# Mutational analysis of a minibinder against a beta-hydroxyacyl-ACP dehydratase

The target was a beta-hydroxyacyl-ACP dehydratase from Nitrospirota, possibly a single domain of the protein. Its site comprised the N-terminal segment, the face of the neighbouring strands, and adjoining loop and helix residues. All structures and binding effects were computed rather than measured.

Target sequence: METEFICYNRKGLEAILPHRGAALRKIDGALYNSIAPRTMVGVKEIGIDDPDLEGHFPGAPTYPGYAQDEFACLIAAALIPNIDKNLKYEPHVVQKNVRYKKNVVPGDTLTAEVRLLGRKGRFYIFSAEIKNQRSEIVAEYEKIVGAV

Starting binder sequence: MSEEEEEEEEKEEEFIKEVMKRLGRRIKVKFPDVGEEFDPKFFAILLLWMYKELKEEGYEEKAKELIEILIEVMEEYDIDLAGYTKEELKKLLK

A model of the two together, with the target as the first chain:
């Protein structure tokens, strides 16, 4: 029986992503669905000491949009090697369309669901949705375009 | 670290490892690196997503097996997820 899911901790993600250290700490875990192989889900808890909260803003910490974007984009980048195995690449974002719908604060746990919409040459097109622990949408990505 | 803390940590590691073995046998879940522990809360969240995907794809027996495992993890670590408490998940098994 073939593998139906691949469940990654951060160390496991190092095998499929070039990111290390602070860049990879934006993901606490991820799940690839081999049954319907166009989706990957990531999870991250926003700790009170998260470096992305520094100075943003004093007295009213909020997890900034750029950090939410990177969380979603990292999951999209992790989806690519699960679809195109043995690909040597350093993925980078070419375009993104996002709408932020709710603030993200310390103590929130985020899940990002990223779906591959299609491929066009070296470009991979995704949609994504980030929800908090109450299943409220905090960010919607109509489009993320990654290049290899 | 006290002797009691070491024993509790060792038991928790054994529980998660046994769950991973069951998931590999029953649901065919791969864990690319087992040398680093999964946080039980993140683990439970990812198991819930596995359940949803199995249900959507019509894998009813595997979805039932997964929800049983998810409940065990949630009970072991006293975890509830919004909209998916232990009590609510148990109702799905009847």
């Amino acid at each position: 029986m073939e593998t139906e899911f691949i469940c990654y901790n951060r160390k496991g993600l190092e095998a499929i992503l070039p990111h290390r250290g602070a860049a990879l700490r934006k993901i606490d875990g991820a799940l690839y669905n081999s049954i319907a192989p166009r989706t990957m889900v990531g999870v991250k808890e926003i700790g009170i000491d998260d470096p992305d909260l520094e100075g943003h803003f004093p007295g009213a910490p909020t997890y900034p949009g750029y950090a939410q974007d990177e969380f979603a984009c990292l999951i999209a980048a992790a989806l690519i090697p699960n679809i195109d195995k043995n690909l040597k690449y350093e993925p980078h974002v070419v375009q993104k369309n996002v709408r932020y719908k709710k603030n993200v604060v310390p103590g929130d746990t985020l899940t990002a669901e990223v779906r591959l919409l299609g491929r066009k040459g070296r470009f991979y097109i995704f949609s994504a949705e980030i929800k908090n622990q109450r299943s409220e949408i905090v960010a919607e990505y109509e489009k993320i375009v990654g290049a290899v | 670290m006290s002797e009691e803390e070491e024993e509790e940590e060792e038991k928790e590691e054994e529980f998660i490892k046994e769950v991973m073995k069951r998931l590999g046998r029953r649901i065919k879940v791969k864990f690319p690196d087992v040398g680093e522990e999964f946080d039980p809360k993140f683990f439970a969240i990812l198991l819930l997503w596995m359940y949803k995907e199995l249900k959507e794809e019509g894998y009813e027996e595997k979805a039932k097996e997964l929800i049983e495992i998810l409940i065990e993890v949630m009970e072991e670590y006293d975890i509830d997820l919004a909209g998916y408490t232990k009590e609510e998940l148990k109702k799905l098994l009847k």

Each candidate was made from, and compared with, the template, meaning the best design up to that point. All mutations were in the 94-residue binder.

## 1. Position 82

A to W at position 82 was predicted to be affinity-neutral. In this loop, alanine had only grazed target Q133, whereas tryptophan lay against Q133 and R134. The added contact with these polar residues brought no evident benefit, and the template was kept.

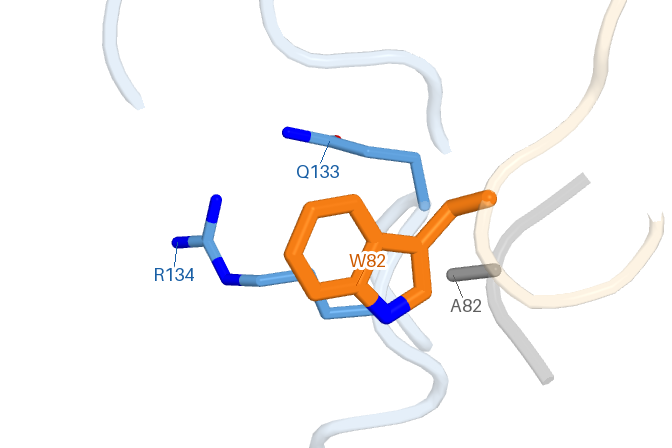
A to W at position 82 beside target Q133 and R134, with the old side chain gray, the new one orange and target residues blue. Only one of the repeated predictions is pictured each time, with dashes for its possible hydrogen bonds; a bond that most other predictions lack is treated as absent in the text.

## 2. Position 42

The predicted outcome of F to H at position 42 was a gain in binding. Histidine, in the second helix, retained phenylalanine's contacts with target D28, V43 and E45 and added a hydrogen bond to E45. A polar ring probably suited this acidic patch better. The candidate became the template.

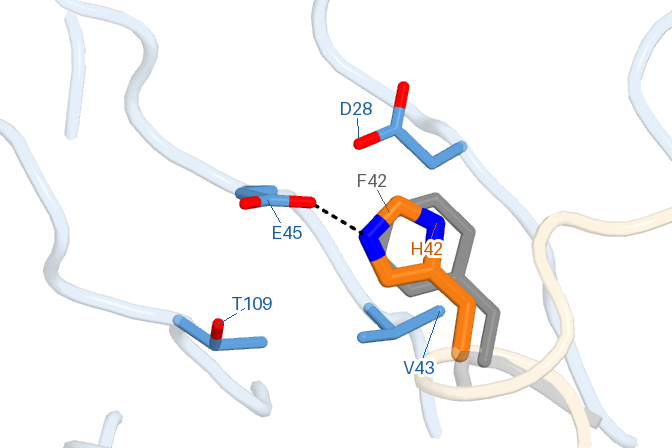
F to H at position 42, with target D28, V43, E45 and T109.

## 3. Positions 38, 49 and 50

Introduced together, F to Y at position 38, W to G at position 49 and M to W at position 50 severely compromised predicted affinity. Tyrosine preserved the loop's contacts, but in the second helix glycine all but abandoned target V41 and E113. W50 lost target C7 while spreading toward N33, T39 and V41. Extra bulk at one position apparently could not replace the ring removed next door, although the effects were not separated. The template stood.

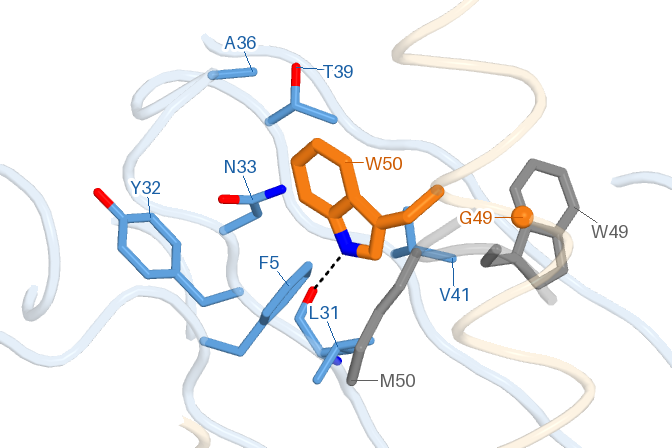
M to W at position 50 and W to G at position 49, with the old binder laid onto the new pose near target F5, L31, N33 and V41.

## 4. Positions 28 and 52

Following K to N at position 28 and K to R at position 52, modelled binding was essentially unaltered. Loop residue 28 exchanged its backbone pairing with target E4 for a hydrogen bond to the T3 backbone, and binder K30 replaced K62 in a salt bridge to E4. Helical position 52 had no lasting contact in either form. The exchanges may have balanced, and neither mutation was kept.

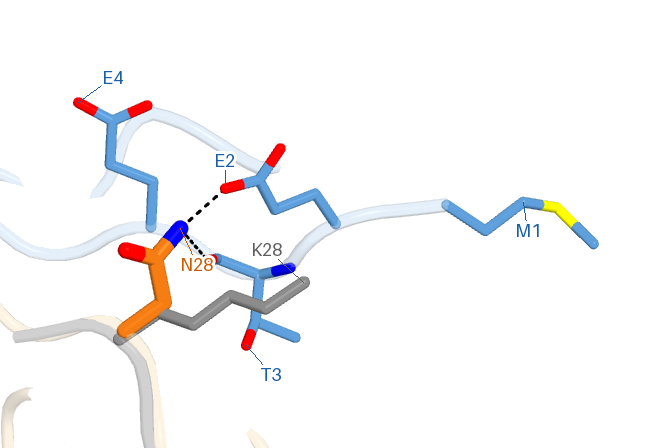
K to N at position 28, with target M1, E2, T3 and E4.

## 5. Positions 33 and 59

D to T at position 33 with Y to H at position 59, both in loops, could be called neutral for predicted binding. Threonine maintained aspartate's contacts with target N9 and K11 and added a hydrogen bond to the G12 backbone. Histidine loosened tyrosine's contact with target I35. Small gains and losses perhaps cancelled, and the template was unchanged.

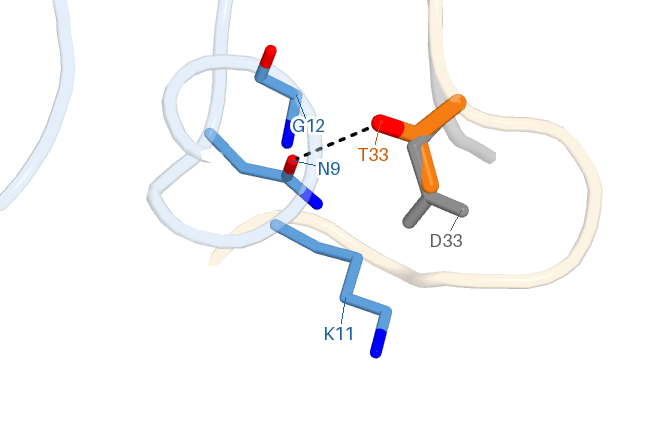
D to T at position 33, with target N9, K11 and G12.

## 6. Position 50

M to F at position 50 appeared unfavorable to binding in the prediction. Methionine had reached from the second helix to target F5, C7 and L31; phenylalanine missed C7, and several hydrogen bonds elsewhere disappeared. A rigid ring probably fitted less well than a flexible chain, and methionine was retained.

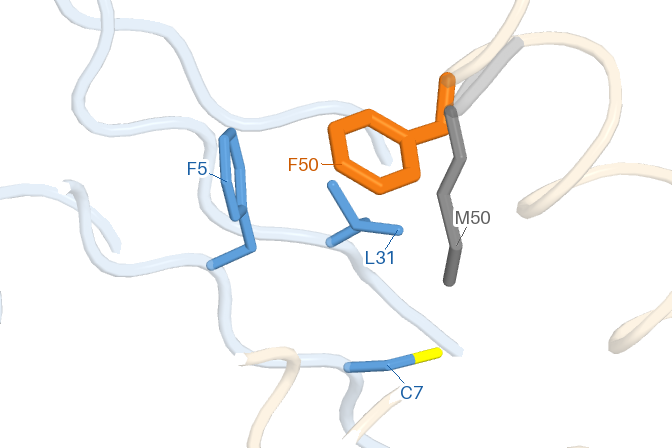
M to F at position 50, with target F5, C7 and L31.

## 7. Positions 32, 38 and 53

P to I at position 32, F to M at position 38 and E to F at position 53 were jointly predicted to be affinity-enhancing. Unlike proline, isoleucine has a backbone NH, and it extended the binder strand's backbone pairing to target C7 and N9. In the loop, M38 touched only target N9, giving up C7 and Y8.

In the second helix, E53 had hydrogen-bonded to target N33 but lay near the like-charged E113. Phenylalanine removed that presumed repulsion, stayed on F5 and N33, and also covered L31, T39 and V41. Better pairing and hydrophobic burial were both plausible causes, and all three mutations entered the template.

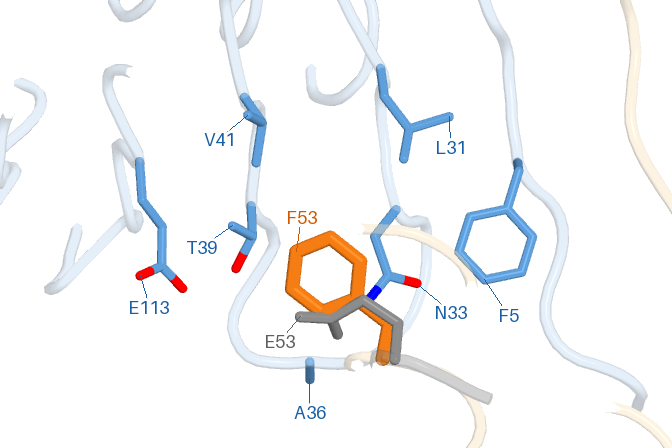
E to F at position 53, with target F5, L31, N33, T39, V41 and E113.

## 8. Positions 27, 30 and 59

The computed outcome of I to R at position 27, K to F at position 30 and Y to E at position 59 was a loss of binding. R27, just before the strand, left target F5, and E59 lost tyrosine's faint contact with M1. F30 lacked lysine's backbone hydrogen bonds to target F5 and C7, and pairing also frayed at binder positions 28 and 32. This disruption probably explained the loss, and the candidate was discarded.

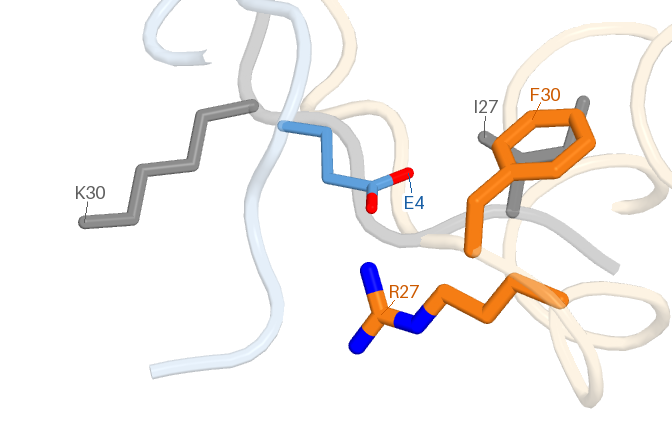
K to F at position 30 and I to R at position 27, with the old binder laid onto the new pose near target E4.

## 9. Positions 30 and 59

In combination, K to E at position 30 and Y to R at position 59 improved predicted affinity. Glutamate preserved the strand pairing and added a hydrogen bond to target T3. Arginine formed a salt bridge with target E4, where tyrosine had merely brushed M1. Either polar contact could have contributed, and both mutations were carried forward.

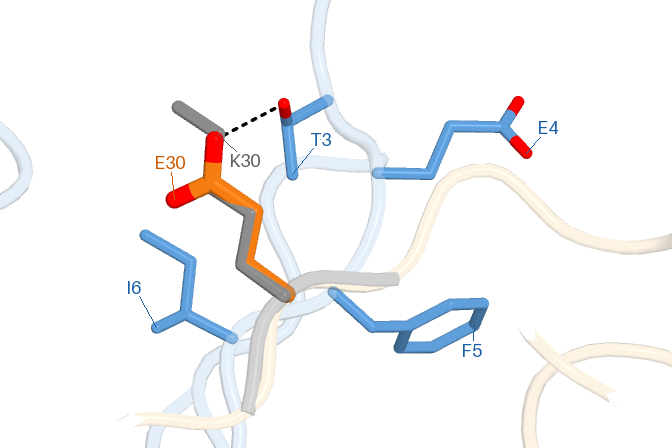
K to E at position 30, with target T3, E4, F5 and I6.

## 10. Positions 27 and 28

After I to F at position 27 and K to Q at position 28, predicted binding was much the same. F27 lost isoleucine's contact with target F5, while Q28 kept the backbone bonds to E4 and F5. Pairing therefore seemed more important than these loop side chains. The template was retained.

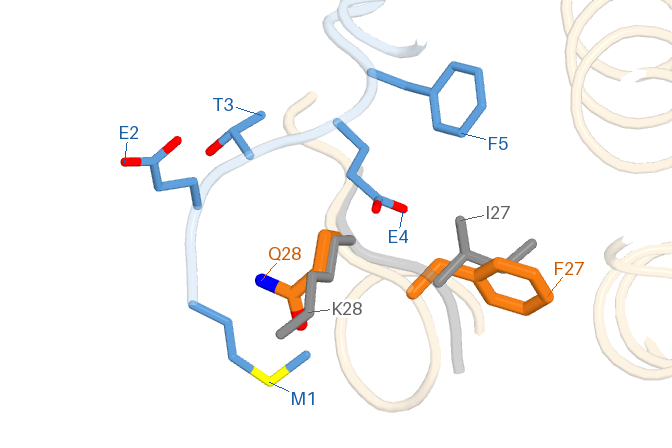
K to Q at position 28 and I to F at position 27, with target M1, T3, E4 and F5.

## 11. Positions 30 and 46

E to Q at position 30 with L to R at position 46 ranked as a heavy loser for modelled binding. Glutamine stayed paired but lost target T3 and I6. In the second helix, leucine had rested on target C7, G29, A30, L31 and V43; arginine left G29 and V43 and hydrogen-bonded to the Y8 backbone. Placing a charge on this nonpolar surface was probably costly, and neither mutation was kept.

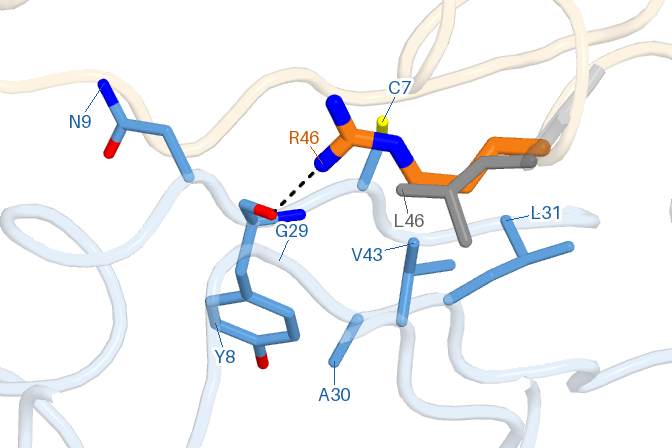
L to R at position 46, with target C7, Y8, G29, A30, L31 and V43.

## 12. Positions 33, 57 and 82

D to F at position 33, E to A at position 57 and A to P at position 82 seemed inconsequential for predicted binding. F33 moved onto target C7 and Y8, while binder V34 took over its predecessor's contacts with N9 and G12, suggesting an adaptable loop. Helical A57 still touched target I35, and P82 reached Q133. The template stood.

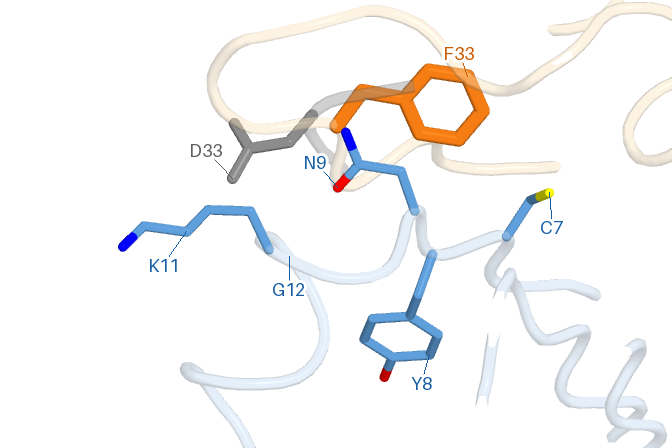
D to F at position 33, with target C7, Y8, N9, K11 and G12.

## 13. Position 50

M to L at position 50 was predicted to be affinity-reducing. Leucine kept target F5 but lost L31. As with phenylalanine, hydrophobicity alone was insufficient, which suggested that methionine's unbranched reach mattered. Methionine stayed.

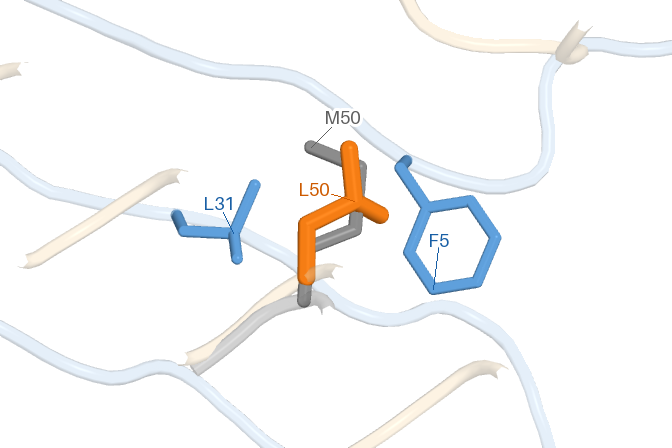
M to L at position 50, with target F5 and L31.

## 14. Positions 46, 53 and 59

The expected outcome of L to F at position 46, F to M at position 53 and R to A at position 59 was a large loss of binding. F46 touched the same target residues as leucine, so its contacts revealed no defect. M53 relinquished target L31, T39 and V41, and A59 lost the E4 salt bridge. These losses, or crowding by F46, may have been responsible, and the candidate was set aside.

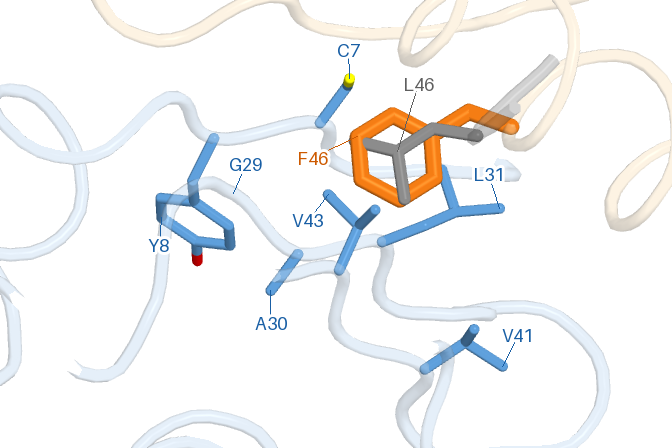
L to F at position 46, with target C7, G29, A30, L31 and V43.

## 15. Positions 27 and 46

Together, I to R at position 27 and L to N at position 46 greatly compromised computed affinity. R27 left target F5, and N46 retained only C7 from leucine's patch. Because the F5 contact had been dispensable in candidate 10, the polar asparagine was the likelier cause. The template was unchanged.

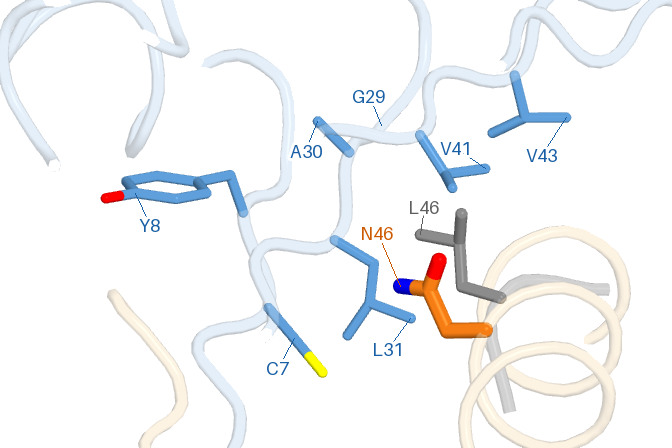
L to N at position 46, with target C7, G29, A30, L31 and V43.

## 16. Positions 28 and 59

Following K to R at position 28 and R to Y at position 59, predicted binding was reduced. R28 gained a hydrogen bond to the target E2 backbone but lost pairing with F5. Y59 traded the E4 salt bridge for contact with I35, and although binder K62 bridged to E4 instead, E30 lost target T3. A looser hold on the N-terminal segment was a plausible cause, and neither mutation was adopted.

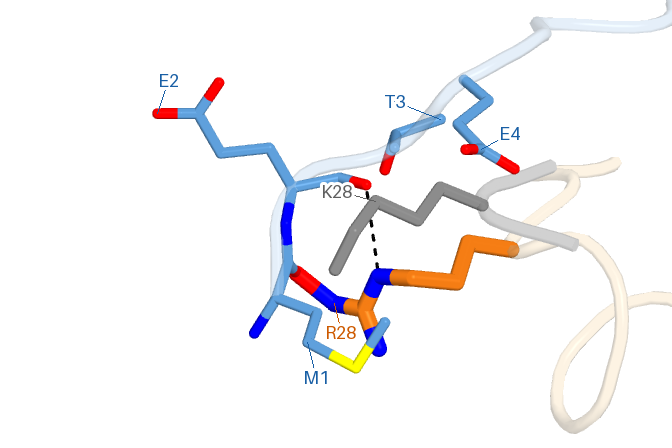
K to R at position 28, with target M1, E2, T3 and E4.

## 17. Positions 28, 33 and 46

K to I at position 28, D to H at position 33 and L to G at position 46 made a severe loser for predicted binding. The complex could not be modelled reliably, so the new contacts were unknown. Both loop positions had tolerated other substitutions, which cast suspicion on glycine, with no side chain to fill leucine's place and a tendency to destabilize helices. The template was kept.

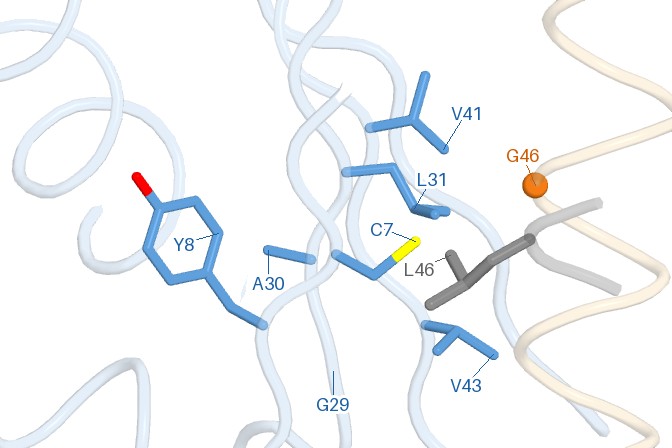
L to G at position 46, with target C7, G29, A30, L31 and V43.

## 18. Positions 46 and 50

L to R at position 46 with M to Y at position 50 appeared strongly unfavorable to modelled binding. The binder's placement was too uncertain to assign contacts. Both original residues had rested on target L31, and adding a charge and a bulky ring there presumably disrupted packing. The candidate was discarded.

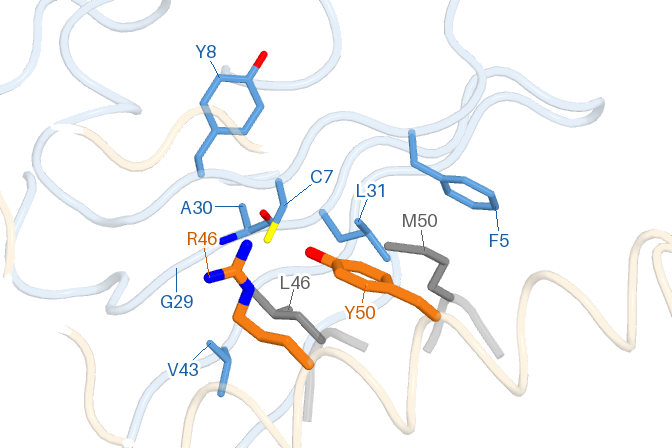
L to R at position 46 and M to Y at position 50, with the variant laid onto the earlier design's pose near target F5, C7, L31 and V43.

## The final design and the preferences of the target

Candidate 9 was the best design overall, carrying E30, I32, M38, H42, F53 and R59. It was predicted to bind far better than the starting design, with a confidently modelled interface.

Final binder sequence: MSEEEEEEEEKEEEFIKEVMKRLGRRIKVEFIDVGEEMDPKHFAILLLWMYKFLKEEGREEKAKELIEILIEVMEEYDIDLAGYTKEELKKLLK

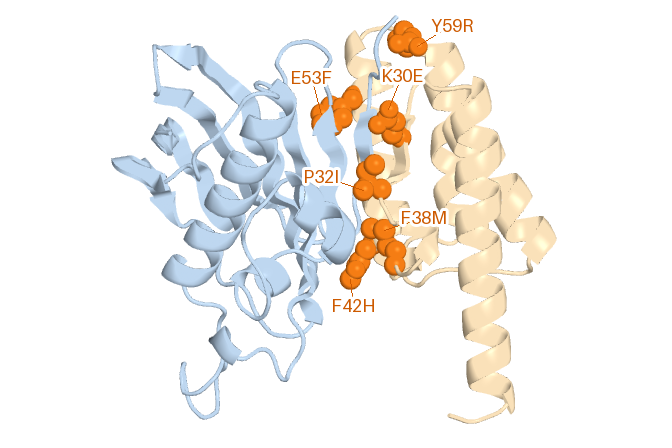
The whole final complex, with the target pale blue, the binder pale orange and side chains that differ from the start as orange spheres.

The predictions favored a binder whose residues 28 to 33 paired through their backbone with target E4 to N9, with isoleucine rather than proline at position 32. Beside this strand, they favored a hydrophobic helical face of L46, W49, M50 and F53 over target F5, C7, L31, V41 and V43. Around the rim, they favored polar partners: binder H42 for target E45, E30 for T3 and R59 for E4. Of these choices, only H42 and M50 were supported by single mutations.

The predictions disfavored branched or aromatic replacements for M50 and changes that frayed the strand pairing. Every candidate that replaced L46 fared far worse, though always alongside other mutations. Positions 27, 28, 33, 52, 57 and 82 tolerated some substitutions, but added contact there brought no predicted gain.